# Reshaping a minibinder for a DUF1987 protein

The surface this binder covers is formed by two helices and a neighboring loop, with aromatic and other nonpolar side chains set among polar and charged ones. It belongs to a DUF1987 domain-containing protein from Bacteroidota, and the sequence used may be just one domain.

The target: MNALIIEPSDFSPKVVLDPTKNVFELSGESRPENTSKFYVPILQWLEQYQSVLYWEKDKFGQGAQRTFEFKFDYFNSTSAKFIMDVLMQLDKMAQEGYNINAKWHYDKRDEDMKESGEEFSKLLKKLPIEFVEI

The 88-residue starting binder: SALDRIRDRASEYGEVEDLNVYARKDGETWVTADDDGSVDLDDDLDIDLVLSLLDERLDRGGTSFILFIDPSEDSDLRYFIFVDIRRR

This is the structural model for those sequences.
Amino acid sequence: MNALIIEPSDFSPKVVLDPTKNVFELSGESRPENTSKFYVPILQWLEQYQSVLYWEKDKFGQGAQRTFEFKFDYFNSTSAKFIMDVLMQLDKMAQEGYNINAKWHYDKRDEDMKESGEEFSKLLKKLPIEFVEI
Amino acid sequence: SALDRIRDRASEYGEVEDLNVYARKDGETWVTADDDGSVDLDDDLDIDLVLSLLDERLDRGGTSFILFIDPSEDSDLRYFIFVDIRRR
């Protein structure tokens, strides 16, 4: 499956979704001019990846851990909606038994970012989420 | 409206830069909740609880945050509220 790599801009985060390297990261500031245009391809990529995992689960189901790292500096309300959609898609994959977890990064001085991650976690059923202070 | 009350309360702490309420049912995507849409915040949202949670977060110095709101007993809708203020 091809990687999805998006370079950061002043208004949009860096995205690296690369199963071959086992790297999954969203980082930076998120306030894109067209938030749907930015995030829908990410959601579509994750749906395709879930289908790939379904056909490969005997090879990856027990030992392969897939850690999704969220390293946001800031996000606006429309981004927050899509970030929740991303987390819920990962949660759906975790509910299917795939070894997937998330790390939510926050600056030690950014209590808002930490608490936002905690609020998002209230809607997750199976996805493990670890809060990482930086 | 509930949205107006939320905005008015947040404005007591600073200038409101961004404010939205999102809703969904289980198994569906999140949608913007507004007075013109398919979601009736005035009927479904416990506004007293929301204002209490908002005050608690703002009193602790919050400026850019979300609040998860559990559904009322009569609704299977879930809500989250995004708030972004600039303090004076």

All structures and outcomes here are computed, not measured, with changes in binding reflecting how a predictive model rates each interface.

The binder presents three strands, a helix and connecting loops to the target. A script chooses the substitutions, and each mutant is built from and compared with the best design so far, the incumbent.

## Y to A at position 22, F to K at position 68

This mutant is predicted to bind less tightly than the starting design. On the binder's first strand, Y22 hydrogen-bonds to the backbone of target S77 and rests against S77 and K81, while alanine reaches only K81. On the second strand, F68 lies against target K122 and L123 and makes a backbone hydrogen bond to E119. Lysine gives these up and brings its positive charge near K122, a likely source of repulsion.

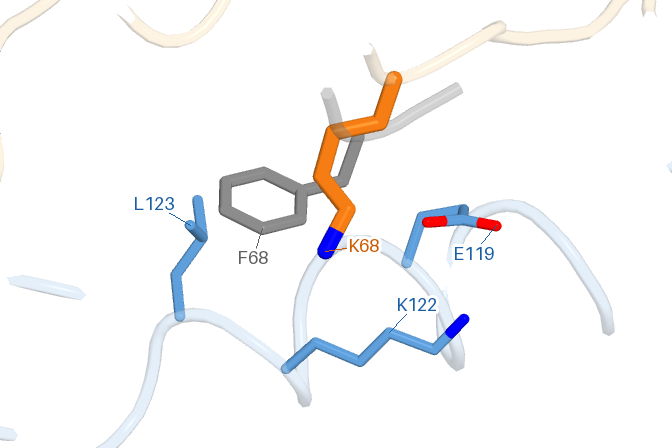
F to K at position 68 beside target E119, K122 and L123, with the old side chain gray, the new one orange and the target's residues blue. Dashes in these pictures mark polar contacts in a single prediction; the text goes by what most predictions agree on, which may be fewer bonds.

## R to W at position 60, F to S at position 82

Once these substitutions are made, the predicted interaction is severely undermined. The mutant has no reliable pose, so only the old contacts can guide us. The binder's helical R60 forms a salt bridge with target E115, and F82, on the third strand, nestles against target F75, N76, S77 and A80. Tryptophan cannot supply the charge, and serine is probably too small to replace the ring.

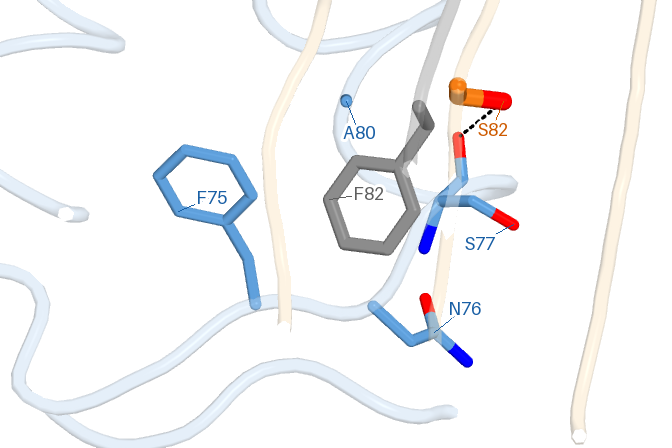
F to S at position 82, with target F75, N76, S77 and A80.

## S to N at position 64, F to A at position 65, I to F at position 66

The computed consequence for complex formation is a large loss. All three positions lie on the binder's second strand. Position 64 loses its backbone hydrogen bond to target D112, while position 65 has little contact to lose. I66 sits against target S116, E119 and F120, but the bulkier phenylalanine meets F75, A80 and S116. Hydrogen bonds from binder T63 and F68 also vanish, suggesting that the strand's whole fit is disturbed.

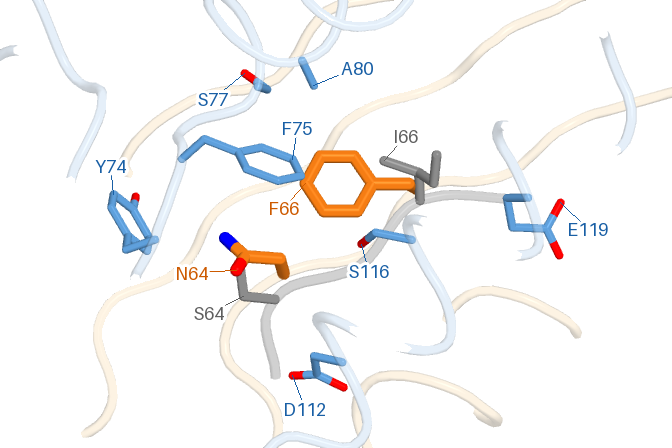
I to F at position 66 and S to N at position 64, with target Y74, F75, A80, D112, S116 and E119.

## D to Y at position 18, S to N at position 64

Edited this way, the binder is expected to bind less strongly. Its first-strand D18 hydrogen-bonds to both the backbone and side chain of target S77, whereas tyrosine merely leans on N76. Binder N64 keeps the backbone bond to target D112 this time and adds contact with Y74, so losing the aspartate is the likelier cause.

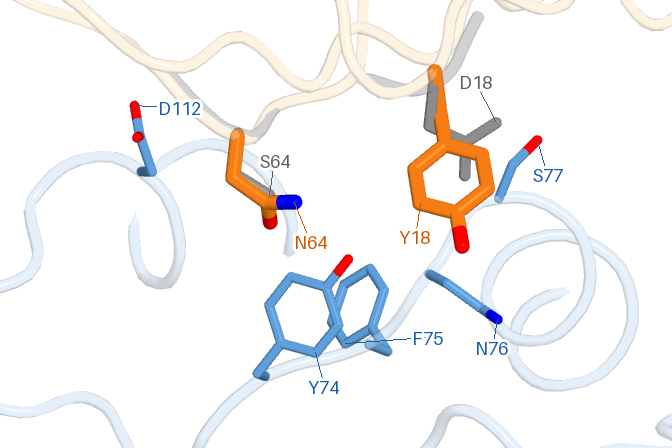
S to N at position 64 and D to Y at position 18, with target Y74, N76, S77 and D112.

## Y to F at position 22, F to M at position 80

This mutant is predicted to bind more tightly, and it becomes the incumbent. Binder F22 gives up the hydrogen bond to target S77 but still covers S77 and K81. On the third strand, methionine meets the same target residues as F80: A80, K81 and M84.

Nearby, binder I66 trades target S116 and E119 for F75, and binder F68 settles against E119 and F120 while losing its backbone bond. A flexible methionine may allow closer nonpolar packing, though neither substitution can be credited alone.

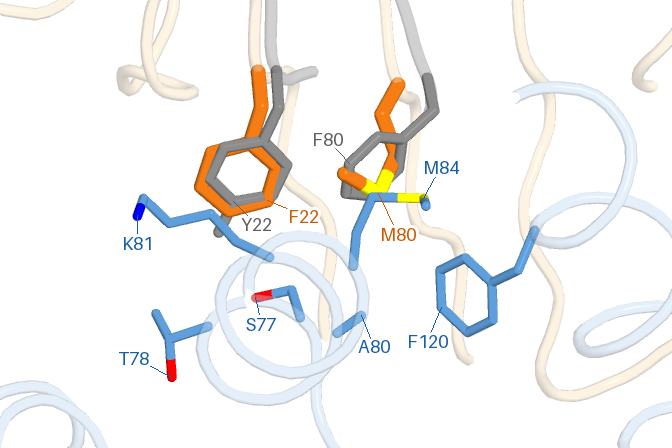
Y to F at position 22 and F to M at position 80, with target S77, A80, K81, M84 and F120.

## D to E at position 18, R to L at position 60

With this pair in place, the modelled interaction is greatly weakened. Binder E18 still hydrogen-bonds to the side chain of target S77 but misses its backbone, perhaps because glutamate is too long for that geometry. Binder L60 cannot form the salt bridge with target E115, and binder W30 slips off target M88.

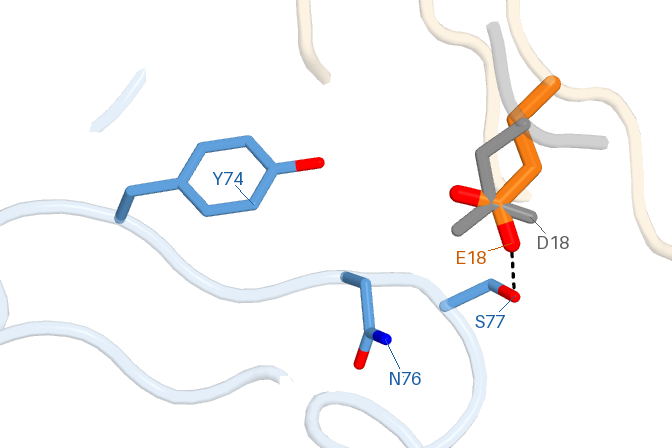
D to E at position 18, with target Y74, N76 and S77.

## T to R at position 63, F to K at position 68

The prediction is a steep drop in binding. In a binder loop, arginine keeps T63's backbone hydrogen bond to target D112 but loses the side-chain one, and no salt bridge forms despite the opposite charges. Binder K68 touches target K122 and L123 but abandons E119 and F120. Lysine seems a poor substitute for a ring on this largely nonpolar patch.

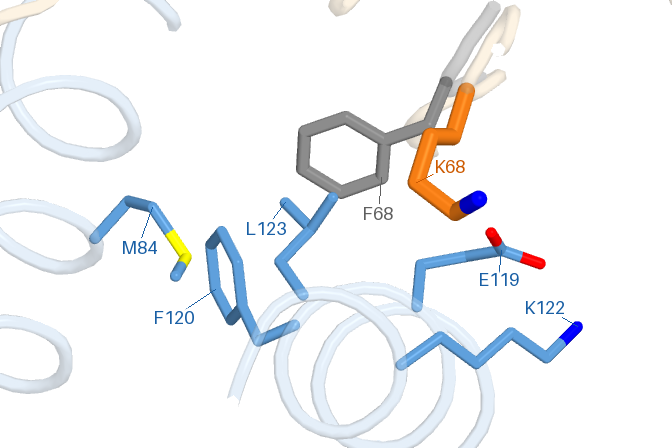
F to K at position 68, with target M84, E119, F120, K122 and L123.

## R to Q at position 60, F to L at position 65

So edited, the binder is expected to bind about as strongly as the incumbent, which stays. Binder Q60 loses the salt bridge to target E115, and L65 only grazes D112, while binder S64 and I66 gain contact with target D112 and S116, respectively. The bridge appears dispensable, perhaps because binder R57 also pairs with E115. That shifts suspicion for the earlier losses toward positions 82 and 18.

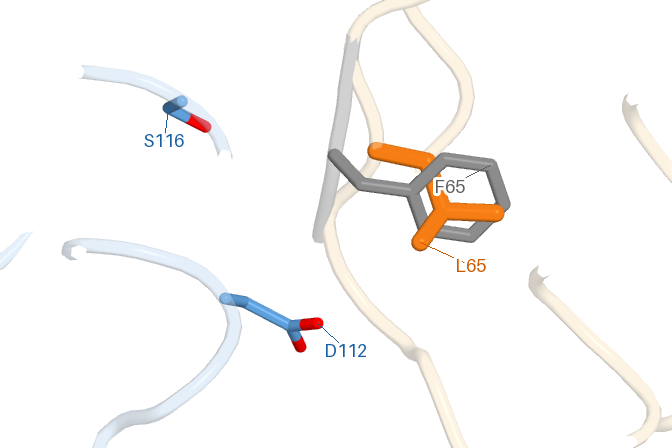
F to L at position 65, with target D112 and S116.

## W to Y at position 30, R to L at position 78, M to L at position 80

This mutant is predicted to bind less tightly than the incumbent. From a binder loop, W30 spans target K81, M84, M88 and L123, but the smaller tyrosine finds no lasting contact. On the third strand, L78 touches target L123 as arginine does, while L80 retains only M84. Reduced nonpolar coverage plausibly explains the loss.

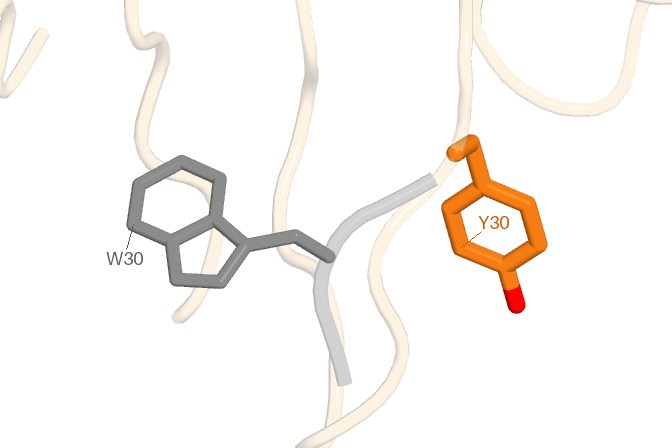
W to Y at position 30, with the old binder laid onto the new pose and no target residue near enough to draw.

## F to T at position 22, M to D at position 80, F to V at position 82

Once these are made, the predicted interaction deteriorates sharply, leaving no trustworthy pose. In the incumbent, these binder side chains together cover the target from F75 to M84. Threonine and valine offer much less surface than phenylalanine, and aspartate would put a charge beside target A80 and M84, where shedding water is probably costly.

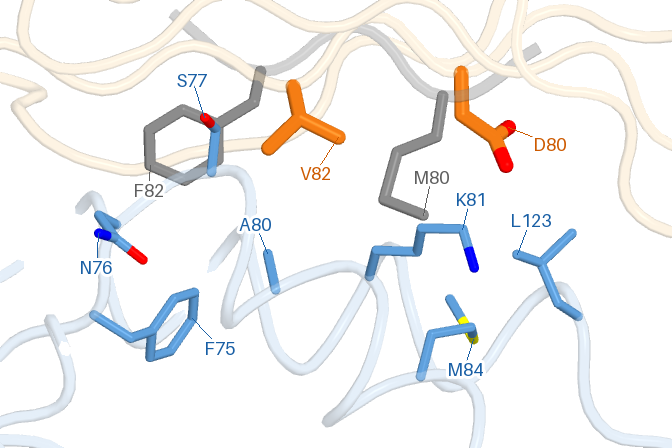
F to V at position 82 and M to D at position 80, with target F75, N76, S77, A80, K81 and M84.

## D to N at position 18, R to K at position 57, F to L at position 68

The computed result is a major loss, and the binder cannot be placed with confidence. Each substitution looks mild, yet each alters a contact: binder D18's hydrogen bonds to target S77, R57's salt bridge to E115, and F68's packing against E119, F120 and L123. Their shares of the damage cannot be separated.

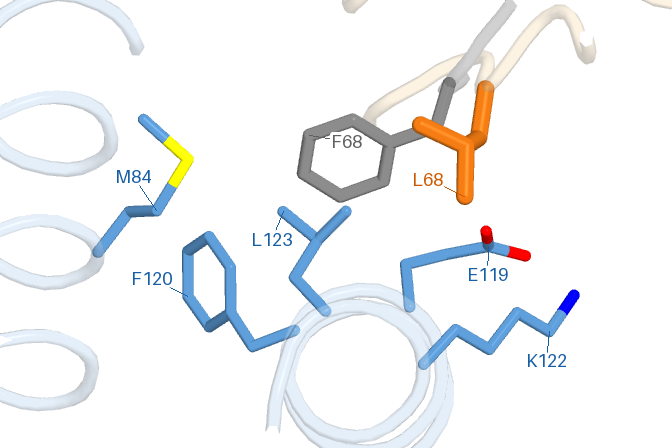
F to L at position 68, with target M84, E119, F120, K122 and L123.

## W to N at position 30, T to F at position 63, I to H at position 66

The edited binder is expected to bind far less strongly, and its pose is uncertain. Asparagine lacks the broad face that binder W30 lays across the target helices. Phenylalanine cannot copy T63's side-chain hydrogen bond to target D112, and histidine brings polarity to where I66 meets target F75 and F120. Lost hydrophobic packing is a reasonable guess.

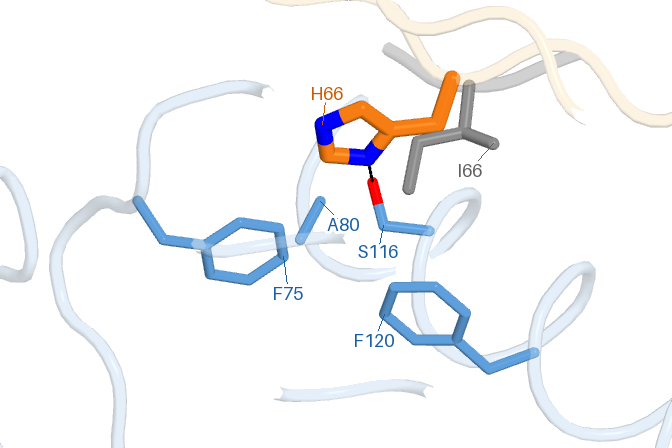
I to H at position 66, with target F75, A80, S116 and F120.

## R to Q at position 24, F to Y at position 82

This mutant is predicted to bind about as tightly as the incumbent, and it is not carried forward. On the first strand, binder Q24 largely withdraws from target M88. Binder Y82 preserves the ring's contacts and adds a hydrogen bond to the backbone of target F75, while binder T29 and W30 pick up target D85. The site apparently has room for a hydroxyl, though the pair brings no net gain.

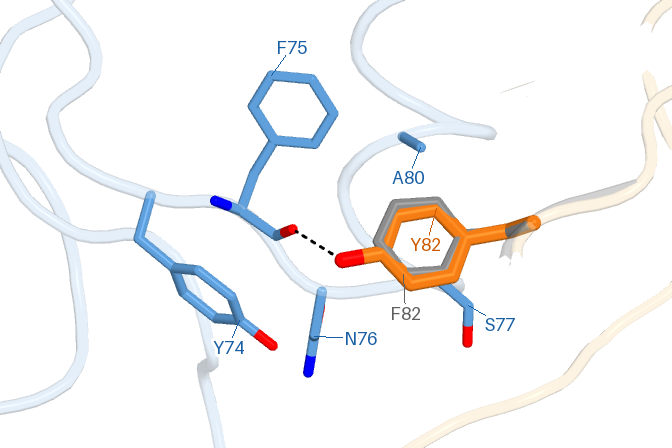
F to Y at position 82, with target Y74, F75, N76, S77 and A80.

## F to R at position 68, R to K at position 78

These substitutions undermine the modelled interaction. Binder R68 forms a salt bridge with target E119, but it also approaches the positive K122 and loses contact with F120. Binder K78 scarcely reaches target L123. The new ion pair seems insufficient to offset lost packing and a nearby like charge.

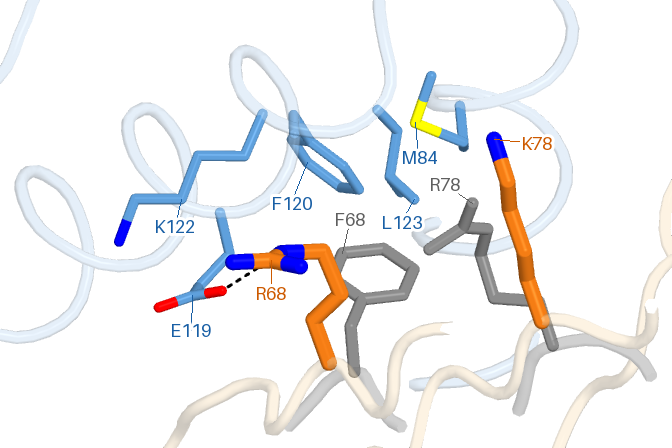
F to R at position 68 and R to K at position 78, with target E119, F120, K122 and L123.

## K to R at position 25, T to L at position 29, T to S at position 63

The predicted consequence is a gain, making this mutant the incumbent. All three positions are in binder loops, and position 25 has no steady target contact before or after. Unlike threonine, L29 rests against target D85, and neighboring binder W30 adds packing and a backbone hydrogen bond there.

Binder S63 keeps only the backbone bond to target D112, so threonine's side-chain bond looks expendable. A better-seated loop around W30 may explain the gain, although similar D85 contacts arose earlier without a net benefit.

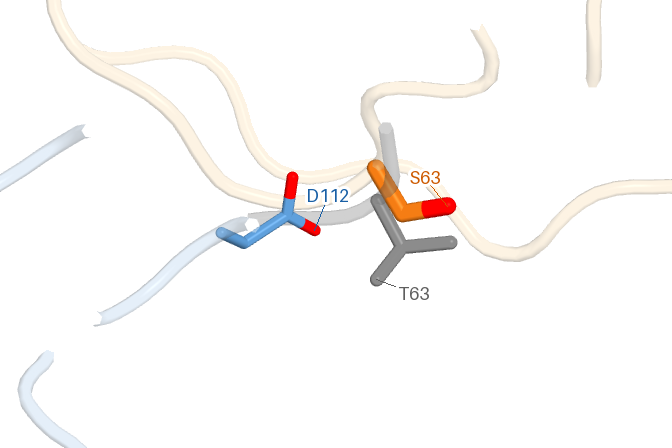
T to S at position 63, with target D112.

## R to Y at position 24, E to D at position 73, R to I at position 78

With these substitutions, the binder is expected to bind less strongly. Binder Y24 still touches target M88, I78 still touches L123, and loop position 73 stays out of contact. The contacts do not explain this result.

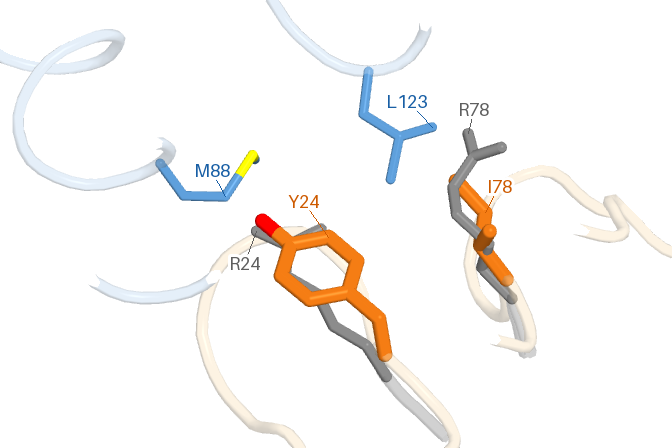
R to Y at position 24 and R to I at position 78, with target M88 and L123.

## D to F at position 18, L to K at position 29

This mutant is predicted to bind far less tightly, and no dependable pose emerges. Phenylalanine cannot make binder D18's hydrogen bonds to target S77. Lysine at binder position 29 might in principle pair with target D85, which leucine touches, but nothing here shows that it does.

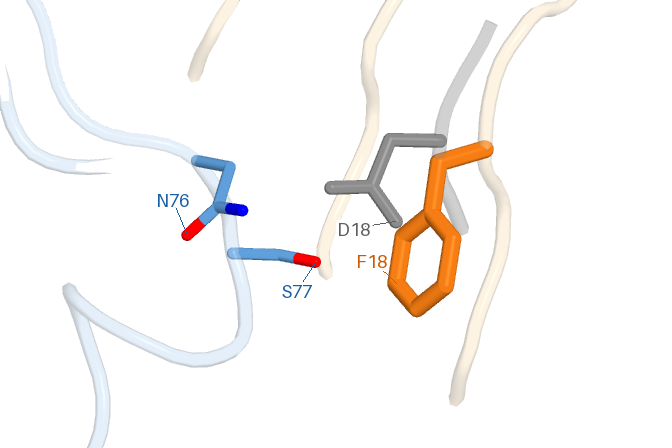
D to F at position 18, with target N76 and S77.

## W to Y at position 30, F to D at position 82

Once both are made, the predicted interaction is badly undermined and the pose is unresolved. Tyrosine probably cannot match binder W30's reach across target K81, M84, D85, M88 and L123. Aspartate at binder position 82 puts a small, charged group where a ring lies against target F75 and A80.

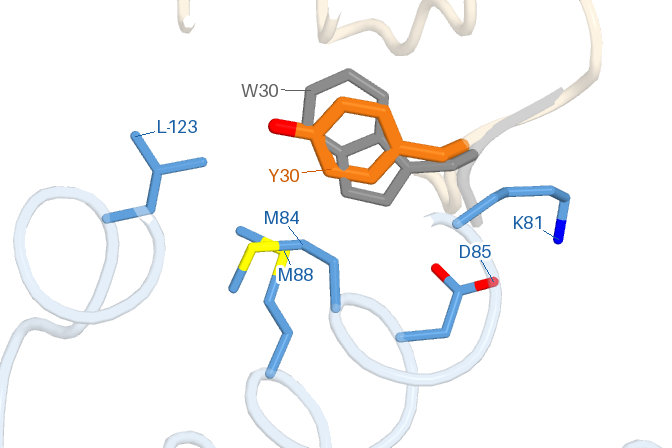
W to Y at position 30, with the mutant laid onto the earlier design's pose beside target K81, M84, D85, M88 and L123.

## What this target wants from a binder

The best design carries Y to F at position 22, K to R at position 25, T to L at position 29, T to S at position 63 and F to M at position 80. It has a confidently modelled interface and is predicted to bind far better than the start.

Its sequence: SALDRIRDRASEYGEVEDLNVFARRDGELWVTADDDGSVDLDDDLDIDLVLSLLDERLDRGGSSFILFIDPSEDSDLRYMIFVDIRRR

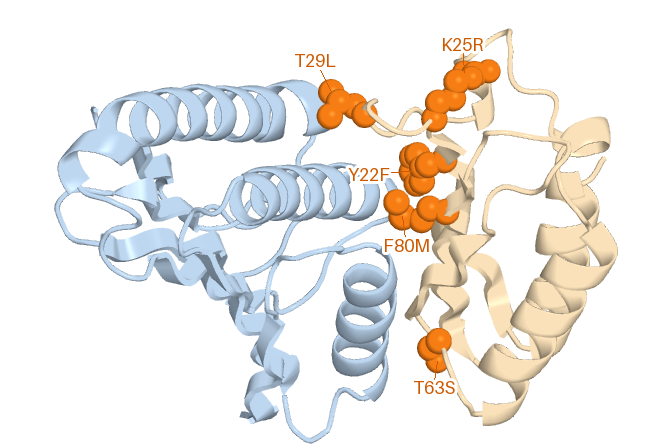
The final complex, with the target pale blue, the binder pale orange and the side chains that differ from the start as orange spheres.

Every mutant combines substitutions, so these preferences are inferences. The predictions favor broad nonpolar coverage: binder W30 across target K81 to M88 and L123, F68 against F120 and L123, and phenylalanine or tyrosine at binder position 82 beside target F75 and A80. Binder F22, L29, I66 and M80 fill in around them.

Among polar contacts, the predictions favor keeping binder D18 on target S77, since every mutant replacing it fares worse. The backbone bonds from binder positions 63 and 64 to target D112 also remain, along with R57's salt bridge to E115 and the arginine at binder position 78 beside target L123. Binder positions 60 and 65 appear more forgiving.

The predictions disfavor shrinking the rings at binder positions 30, 68 and 82, placing acids at 80 or 82, and putting a positive charge at 68, next to the target's K122.